Designing a minibinder for a Burkholderiales SDR oxidoreductase

A tryptophan on a loop is the landmark of this site on an SDR family NAD(P)-dependent oxidoreductase from Burkholderiales. Around it lie methionines, arginines and stretches of loop backbone. The binder is an 87-residue helical miniprotein. All structures and binding outcomes here are computed, not measured.

Target sequence: MARVLIMGASRGLGLELARQYLAARDEVFATAHSDAGVQALQGLGLAPLRLDVRDAASVQQLGERLKGEKIDIAWQVAGVMCSRRDARHAPSLQEFDRVMHTNVLGAMQTIPVVAPLVEATQGRFGFLTSIMGQVGSASASNAWLYRTSKAALNMAVASARHSYPRALFALFHPGWVKTDMGGEKAPLGVRDSATRLRVTLQSAGAADNGAFFDEEGARLGSW

Starting binder: SDDEIDAEREEFLEDFRALVAEAEEALAAARRSRRSTRARREQLRQMRDFLRNLIRVTADDPDEDDLYRFQTAYVETEFYLDQLLAQ

The two are predicted to dock like this:
Amino acid sequence: MARVLIMGASRGLGLELARQYLAARDEVFATAHSDAGVQALQGLGLAPLRLDVRDAASVQQLGERLKGEKIDIAWQVAGVMCSRRDARHAPSLQEFDRVMHTNVLGAMQTIPVVAPLVEATQGRFGFLTSIMGQVGSASASNAWLYRTSKAALNMAVASARHSYPRALFALFHPGWVKTDMGGEKAPLGVRDSATRLRVTLQSAGAADNGAFFDEEGARLGSW
Amino acid sequence: SDDEIDAEREEFLEDFRALVAEAEEALAAARRSRRSTRARREQLRQMRDFLRNLIRVTADDPDEDDLYRFQTAYVETEFYLDQLLAQ
Repeated sequence: MARVLIMGASRGLGLELARQYLAARDEVFATAHSDAGVQALQGLGLAPLRLDVRDAASVQQLGERLKGEKIDIAWQVAGVMCSRRDARHAPSLQEFDRVMHTNVLGAMQTIPVVAPLVEATQGRFGFLTSIMGQVGSASASNAWLYRTSKAALNMAVASARHSYPRALFALFHPGWVKTDMGGEKAPLGVRDSATRLRVTLQSAGAADNGAFFDEEGARLGSW
Repeated sequence: SDDEIDAEREEFLEDFRALVAEAEEALAAARRSRRSTRARREQLRQMRDFLRNLIRVTADDPDEDDLYRFQTAYVETEFYLDQLLAQ
């Protein structure tokens, strides 16, 4: 029985991770930022934690709620997409702030609160990022802001692991996952994606600290 | 406003239709080519069918939160379609 924290469990992969860990008889702490997300987690029989990763006070409250807890597995799932605009068009300040605050600052705020709890168990901390953020593989600039945010997230995680040497940090490209639309027609269903994420993180060893995994559980060559 | 949401939803519908057309053209070309694999043709068919379903869902039930989800679906689907076309 593991103690699992899932940050960003309102819907999609985060909600399915929560469901699968519960089905495995693990103890699950799951967060949502919206009333709909709280209701979805309550439908699984959880007492959800309210969290907005962009809000320092909200993150502090999460830390207070988890005080004294041991976390064997943590997932940072919270993230948002930008418009499809490419490098010919600067994003608006509003869109920049929404994406960067959620995808980058969110992790930079949760890591100092959660990583000590994970380190205490010599546990595992998985982050949902994207191959779109892999700098060396960049072949297009559509969704320019999102690509930038995921590259920044990759750096934030890759460097932060050195401050928490007893925790295993891993980055994940989850693949083409369609959770809210398309239903059974998506090439990689949310159930299969969440299963692969759980198996890959559980199978990772000390040599994999900082690894960036693809949707098949293979290590990508670089961040 | 409801008028701005309706206009943005129609823009997404047009964008999804353009992706469907691109996938259909790629699938038709792959079917004529002896060099394409069955796996590639199946992936293109799955992409087309997924995009057609997104059009259906987008047309029937929009709100502001759904528009963000449609944007996400568009960007991700465009990325994976571009990967298939580059093969």

In the starting model, binder helix 2 lies against the target's W176, K178 and M181. Helix 3 runs across the site, from the target's R11 and R98 to its I131, M132 and W176, while helix 1 reaches target R84. Every substitution is in the binder, and each trial is made on, and compared with, the best design so far.

Q: Is Q43Y+E78R bad news for predicted binding?

A: No, it is good news. Q43, in helix 2, has no steady contact with the target, whereas Y43 rests against target W176, plausibly because an aromatic ring offers the indole a broad surface. In helix 3, E78 hydrogen bonds to target N142, which R78 only grazes. Binder Q71 also trades a hydrogen bond to the backbone of target S83 for bonds to R84. The new ring contact is an appealing explanation, but neither substitution is tested alone. Both are carried forward.

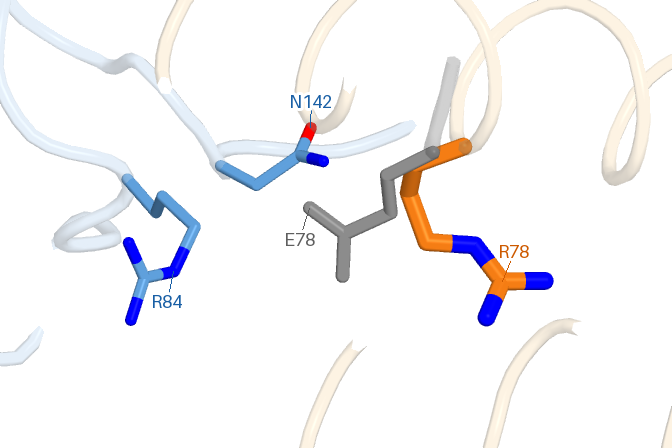
E78R near target R84 and N142, with the old side chain in gray, the new one in orange and the target's residues in blue. Here and below, any dashes link polar atoms that lie close in one sampled model; the text goes by what most predictions agree on, which may be fewer bonds.

Q: What is the predicted effect of T77V+F79W on binding?

A: Negative, and strongly so. Both positions are in helix 3, where T77 brushes target W176 and F79 sits against target I131 and M132. The variant has no reliable bound model, so its new contacts are unknown. Tryptophan may be too bulky for that hydrophobic patch, or the threonine hydroxyl may be missed. The pair is dropped.

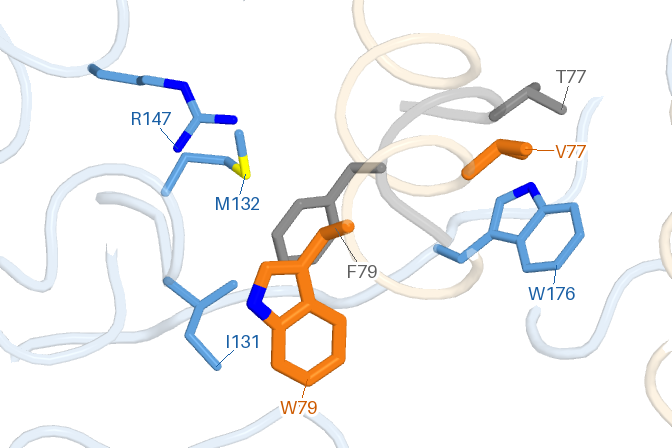
F79W and T77V with target I131, M132, R147 and W176.

Q: Is M47W+V75F tolerated without loss of predicted affinity?

A: No, much affinity is predicted to be lost. M47 in helix 2 touches target W176, and V75 in helix 3 nestles among target M81, R84, M132 and A143. With large rings at both positions, the binder cannot be placed with confidence. Crowding is a reasonable guess, especially where the valine is already surrounded, though either substitution could be responsible. Neither is kept.

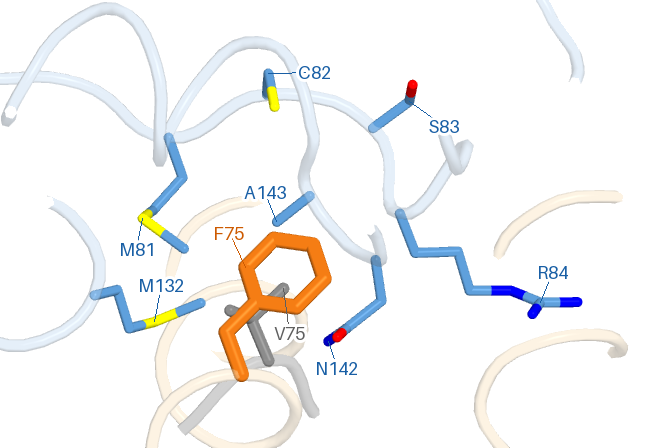
V75F among target M81, C82, S83, R84, M132, N142 and A143.

Q: Does Y80H make the binder stick better to the target in the model?

A: Yes, it improves predicted binding. Y80, in helix 3, lies against target G175 and W176 and hydrogen bonds to both the W176 backbone and target H173. Histidine gives up the H173 bond but keeps the rest. Meanwhile binder Q46 gains contact with W176, and binder F50 and N53 with target M181, although Q71 loses its bond to the backbone of target R84 and V75 leaves target M81. The smaller ring may let helix 2 settle closer in this design. H80 joins the best design so far.

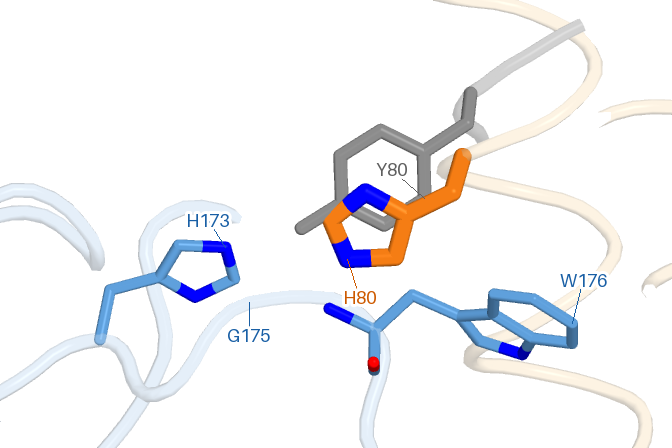
Y80H beside target H173, G175 and W176.

Q: Could you tell me whether F50Y+N53K improves predicted affinity?

A: No, predicted affinity drops. In helix 2, F50 contacts target W176, K178, T179 and M181. Y50 keeps W176 and K178 and hydrogen bonds to T179, but loses M181. K53 touches M181 much as N53 does. Helix 3 contacts shift as well: binder Y68 moves from target R98 to V80 and the M81 backbone, and binder Q71 and T72 lose packing on target R84 and C82, respectively. The added hydrogen bonds may not repay the disturbed packing, and the pair is set aside.

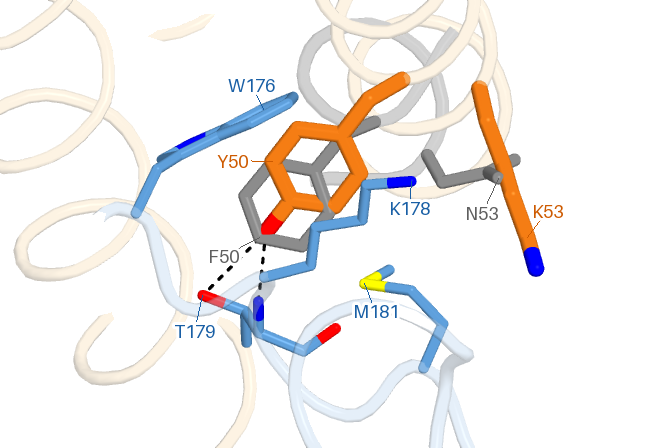
F50Y and N53K with target W176, K178, T179 and M181.

Q: Is L54T+V75L bad news for binding in the model?

A: Yes, very bad news. L54 in helix 2 leans on target M181, and V75 in helix 3 now fits among target C82, M132, A143 and Y146. No dependable complex emerges for the variant. Threonine offers the methionine less hydrophobic surface, while leucine may overfill the valine's space, which would agree with the V75F trial. Both are discarded.

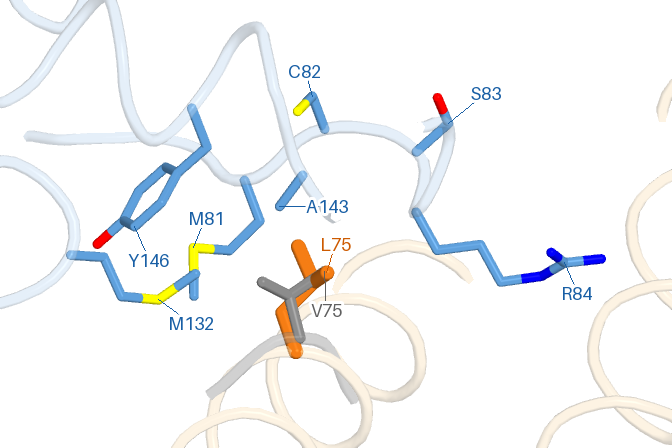
V75L among target M81, C82, S83, R84, M132, A143 and Y146.

Q: How is F12Y+R78Q expected to affect binding?

A: Negatively, by a wide margin. F12 in helix 1 lies against target R84, and R78 in helix 3 has only a glancing contact with target N142. The variant's placement is too uncertain to read, and these modest contacts do not explain so large a loss. F12 and R78 stay.

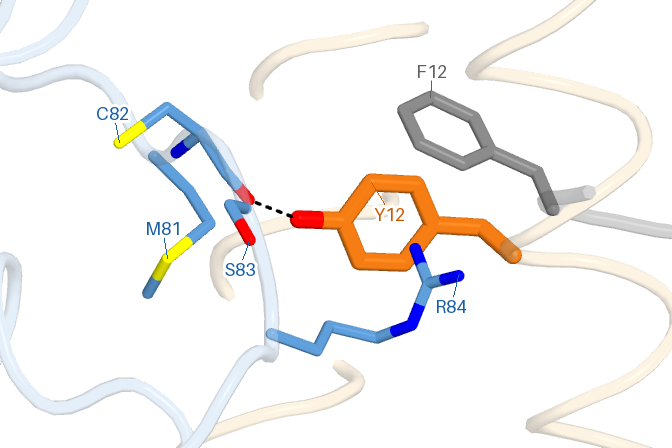
F12Y near target M81, C82, S83 and R84.

Q: Is T77V+F79Q tolerated, as far as predicted affinity goes?

A: No, the predicted loss is large. In the best design so far, helix 3 residue T77 both touches and hydrogen bonds to target W176, and valine has no hydroxyl for that bond. Glutamine replaces the F79 ring, which covers target I131 and M132, with a polar amide. Either could explain why no convincing bound arrangement is found. Since T77V is also in the F79W trial, it could account for both results. The pair is not kept.

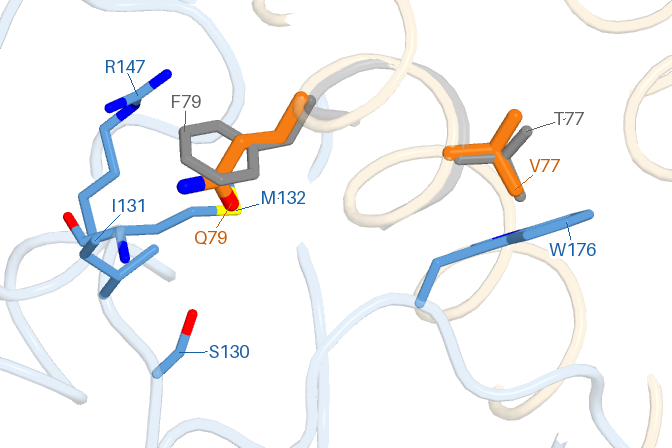
F79Q and T77V laid onto the earlier design's pose, with target S130, I131, M132, R147 and W176.

Q: Does D15N+L54F give a tighter predicted grip on the target?

A: No, it makes predicted binding far worse. D15 in helix 1 forms a salt bridge with target R84, which neutral asparagine cannot make. In helix 2, phenylalanine puts a larger, stiffer group where L54 meets target M181. With no trustworthy model of the complex, lost charge and poor fit remain possibilities that cannot be separated. Both substitutions are left behind.

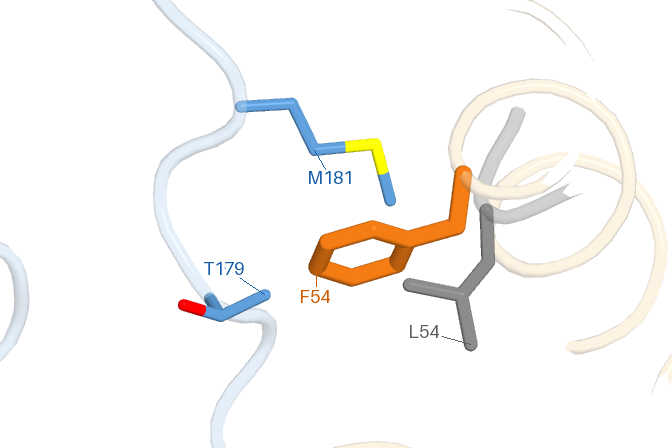
L54F laid onto the earlier design's pose, beside target T179 and M181.

Q: Can you say whether D15A+A73V raises computed affinity?

A: No, computed affinity falls steeply. Alanine removes the charge that pairs helix 1 residue D15 with target R84. A73 in helix 3 sits against target T179, where a branched valine needs more room and also suits a helix less well. The variant finds no credible position on the target. Both trials that neutralize D15 fare badly, which suggests the salt bridge matters, but each includes another substitution. D15 and A73 remain.

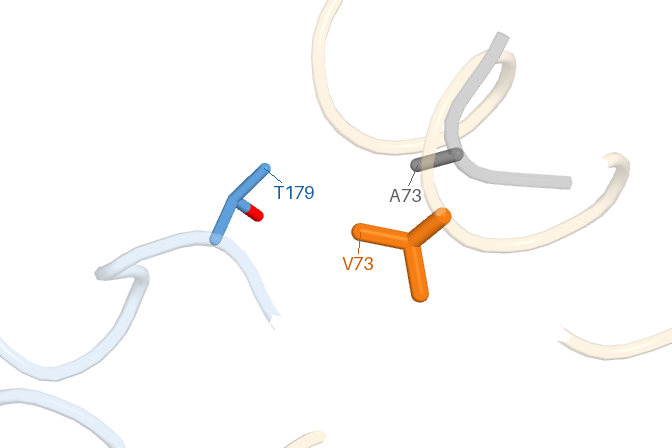
A73V next to target T179.

Q: Is Y43N+Y68F bad news for expected binding?

A: Yes, the expected setback is severe. Asparagine removes the helix 2 ring that meets target W176. Y68 in helix 3 contacts target M81 and R98, and phenylalanine keeps its ring but lacks the hydroxyl. The modelled complex is too doubtful to show new contacts. Losing the ring at 43 may contribute, although the starting design binds in the model without it. Both tyrosines stay.

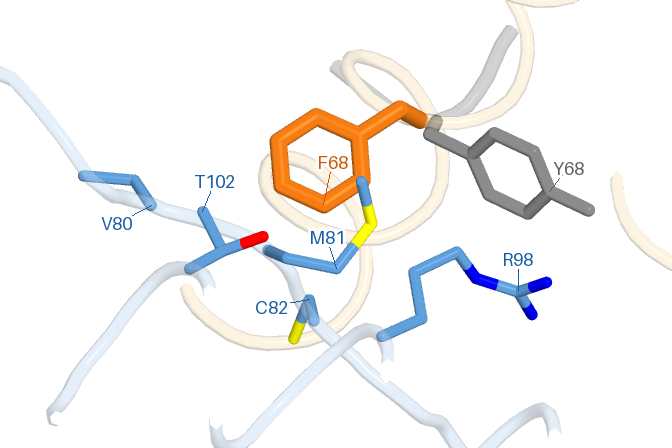
Y68F laid onto the earlier design's pose, with target V80, M81, C82, R98 and T102.

Q: What does Y68D do to predicted binding?

A: Weakens it. Y68 in helix 3 reaches target M81 and R98, while D68 makes no lasting target contact. An acid might seem a natural partner for arginine, but aspartate is probably too short and offers little surface for packing. Binder F50 and N53 also slip from target M181 to G182, and binder R69 swaps a bond to the backbone of target D180 for a salt bridge with that residue. As a lone substitution, this is direct evidence for preferring tyrosine, which is retained.

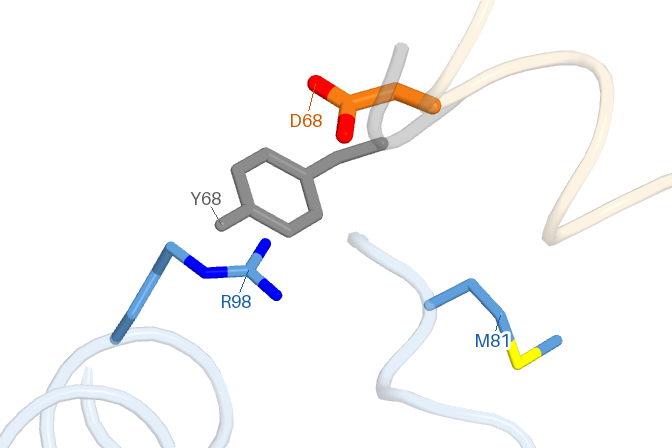
Y68D with target M81 and R98.

Q: Is F12L+D65E tolerated without loss of modelled affinity?

A: Yes, and modelled affinity even improves. In helix 1, L12 rests on target R84 as F12 does. In helix 3, D65 hardly reaches target H33, but E65 lies against it, hydrogen bonds to it and forms a salt bridge with target R11. Glutamate's extra methylene seems to bring the same charge within range. Binder N53 loses contact with target M181, and binder Q71 with target S83. The new polar contacts are the likelier source of the gain, though L12 may share the credit. Both are carried forward.

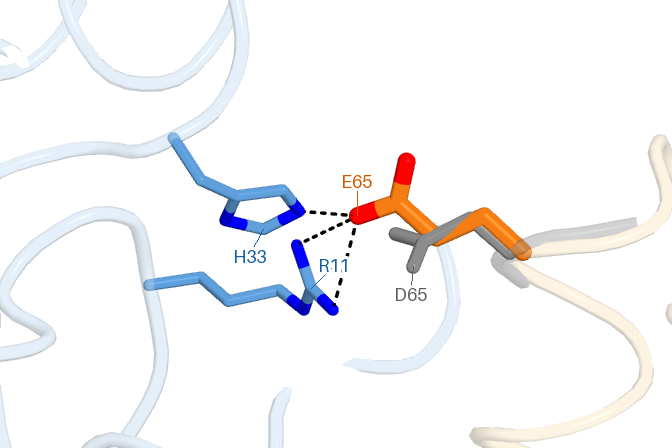
D65E with target R11 and H33.

Q: Is L54Y+Y74H predicted to make the binder stick better?

A: No, predicted binding is much worse. L54 in helix 2 packs against target M181, whereas Y54 only skims D180 and M181. In helix 3, H74 keeps the contact Y74 has with target R84. Binder V75 gains contact with R84, but binder Q71 loses its packing and backbone hydrogen bond at target C82. Threonine, phenylalanine and tyrosine at 54 all appear in weaker designs, hinting that leucine's shape suits the methionine, though none is tried alone. The pair is dropped.

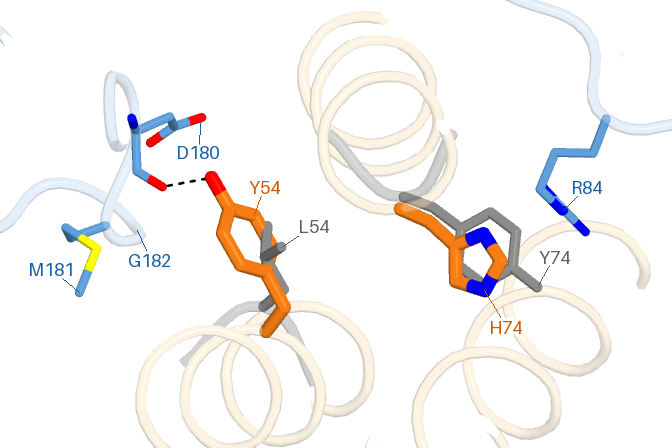
L54Y and Y74H with target R84, D180, M181 and G182.

Q: Could you tell me whether F79Y+H80Y improves expected affinity?

A: No, expected affinity is about steady. In helix 3, Y79 covers target I131 and M132 as F79 does. Y80 keeps the histidine's contacts with target G175 and W176 and restores the hydrogen bond to target H173. That bond again brings no evident advantage. Since Y80H helps earlier, Y79 may be offsetting a cost, or the preference at 80 may depend on the rest of the design. The best design so far is unchanged.

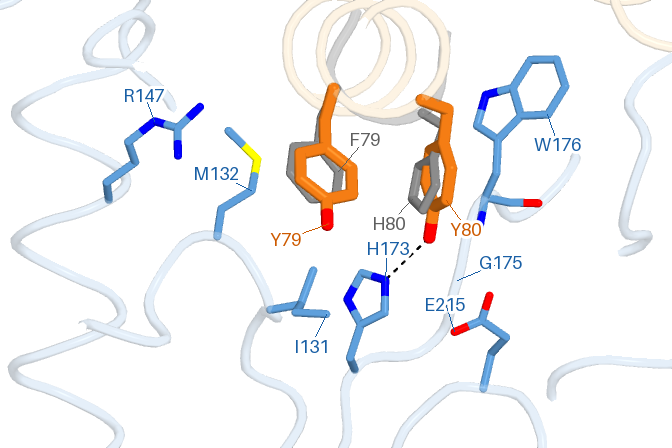
H80Y and F79Y with target I131, M132, R147, H173, G175, W176 and E215.

The best design overall carries F12L+Q43Y+D65E+E78R+Y80H. It is predicted to bind far better than the starting design, with a confidently modelled interface.

Final binder: SDDEIDAEREELLEDFRALVAEAEEALAAARRSRRSTRARREYLRQMRDFLRNLIRVTADDPDEEDLYRFQTAYVETRFHLDQLLAQ

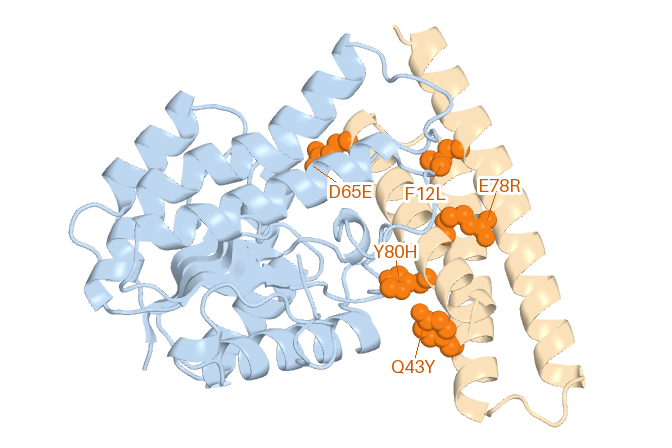
The whole final complex, with the target in pale blue, the binder in pale orange and the side chains that differ from the start as orange spheres.

The predictions favor a binder that surrounds target W176, using rings at 43 and 50, methionine at 47, a threonine hydroxyl at 77 and a ring at 80 that hydrogen bonds to the backbone, with histidine holding a context-dependent edge. Target M181 is best met by hydrophobic side chains: binder F50, L54, V57, F70 and A73. Along helix 3, the favored choices are tyrosine at 68 for target M81 and R98, a compact valine at 75, and phenylalanine or tyrosine at 79 for target I131 and M132.

The modelled interface also favors acids that reach their partners: binder E11 and D15 for target R84, and E65 for target R11 and H33. The predictions argue against a short acid at 68 and, less certainly because the substitutions come in pairs, against enlarging 47, 73 or 75, replacing L54, neutralizing D15 or removing the T77 hydroxyl. An extra hydrogen bond is not enough to predict a gain, particularly when it comes at the expense of packing.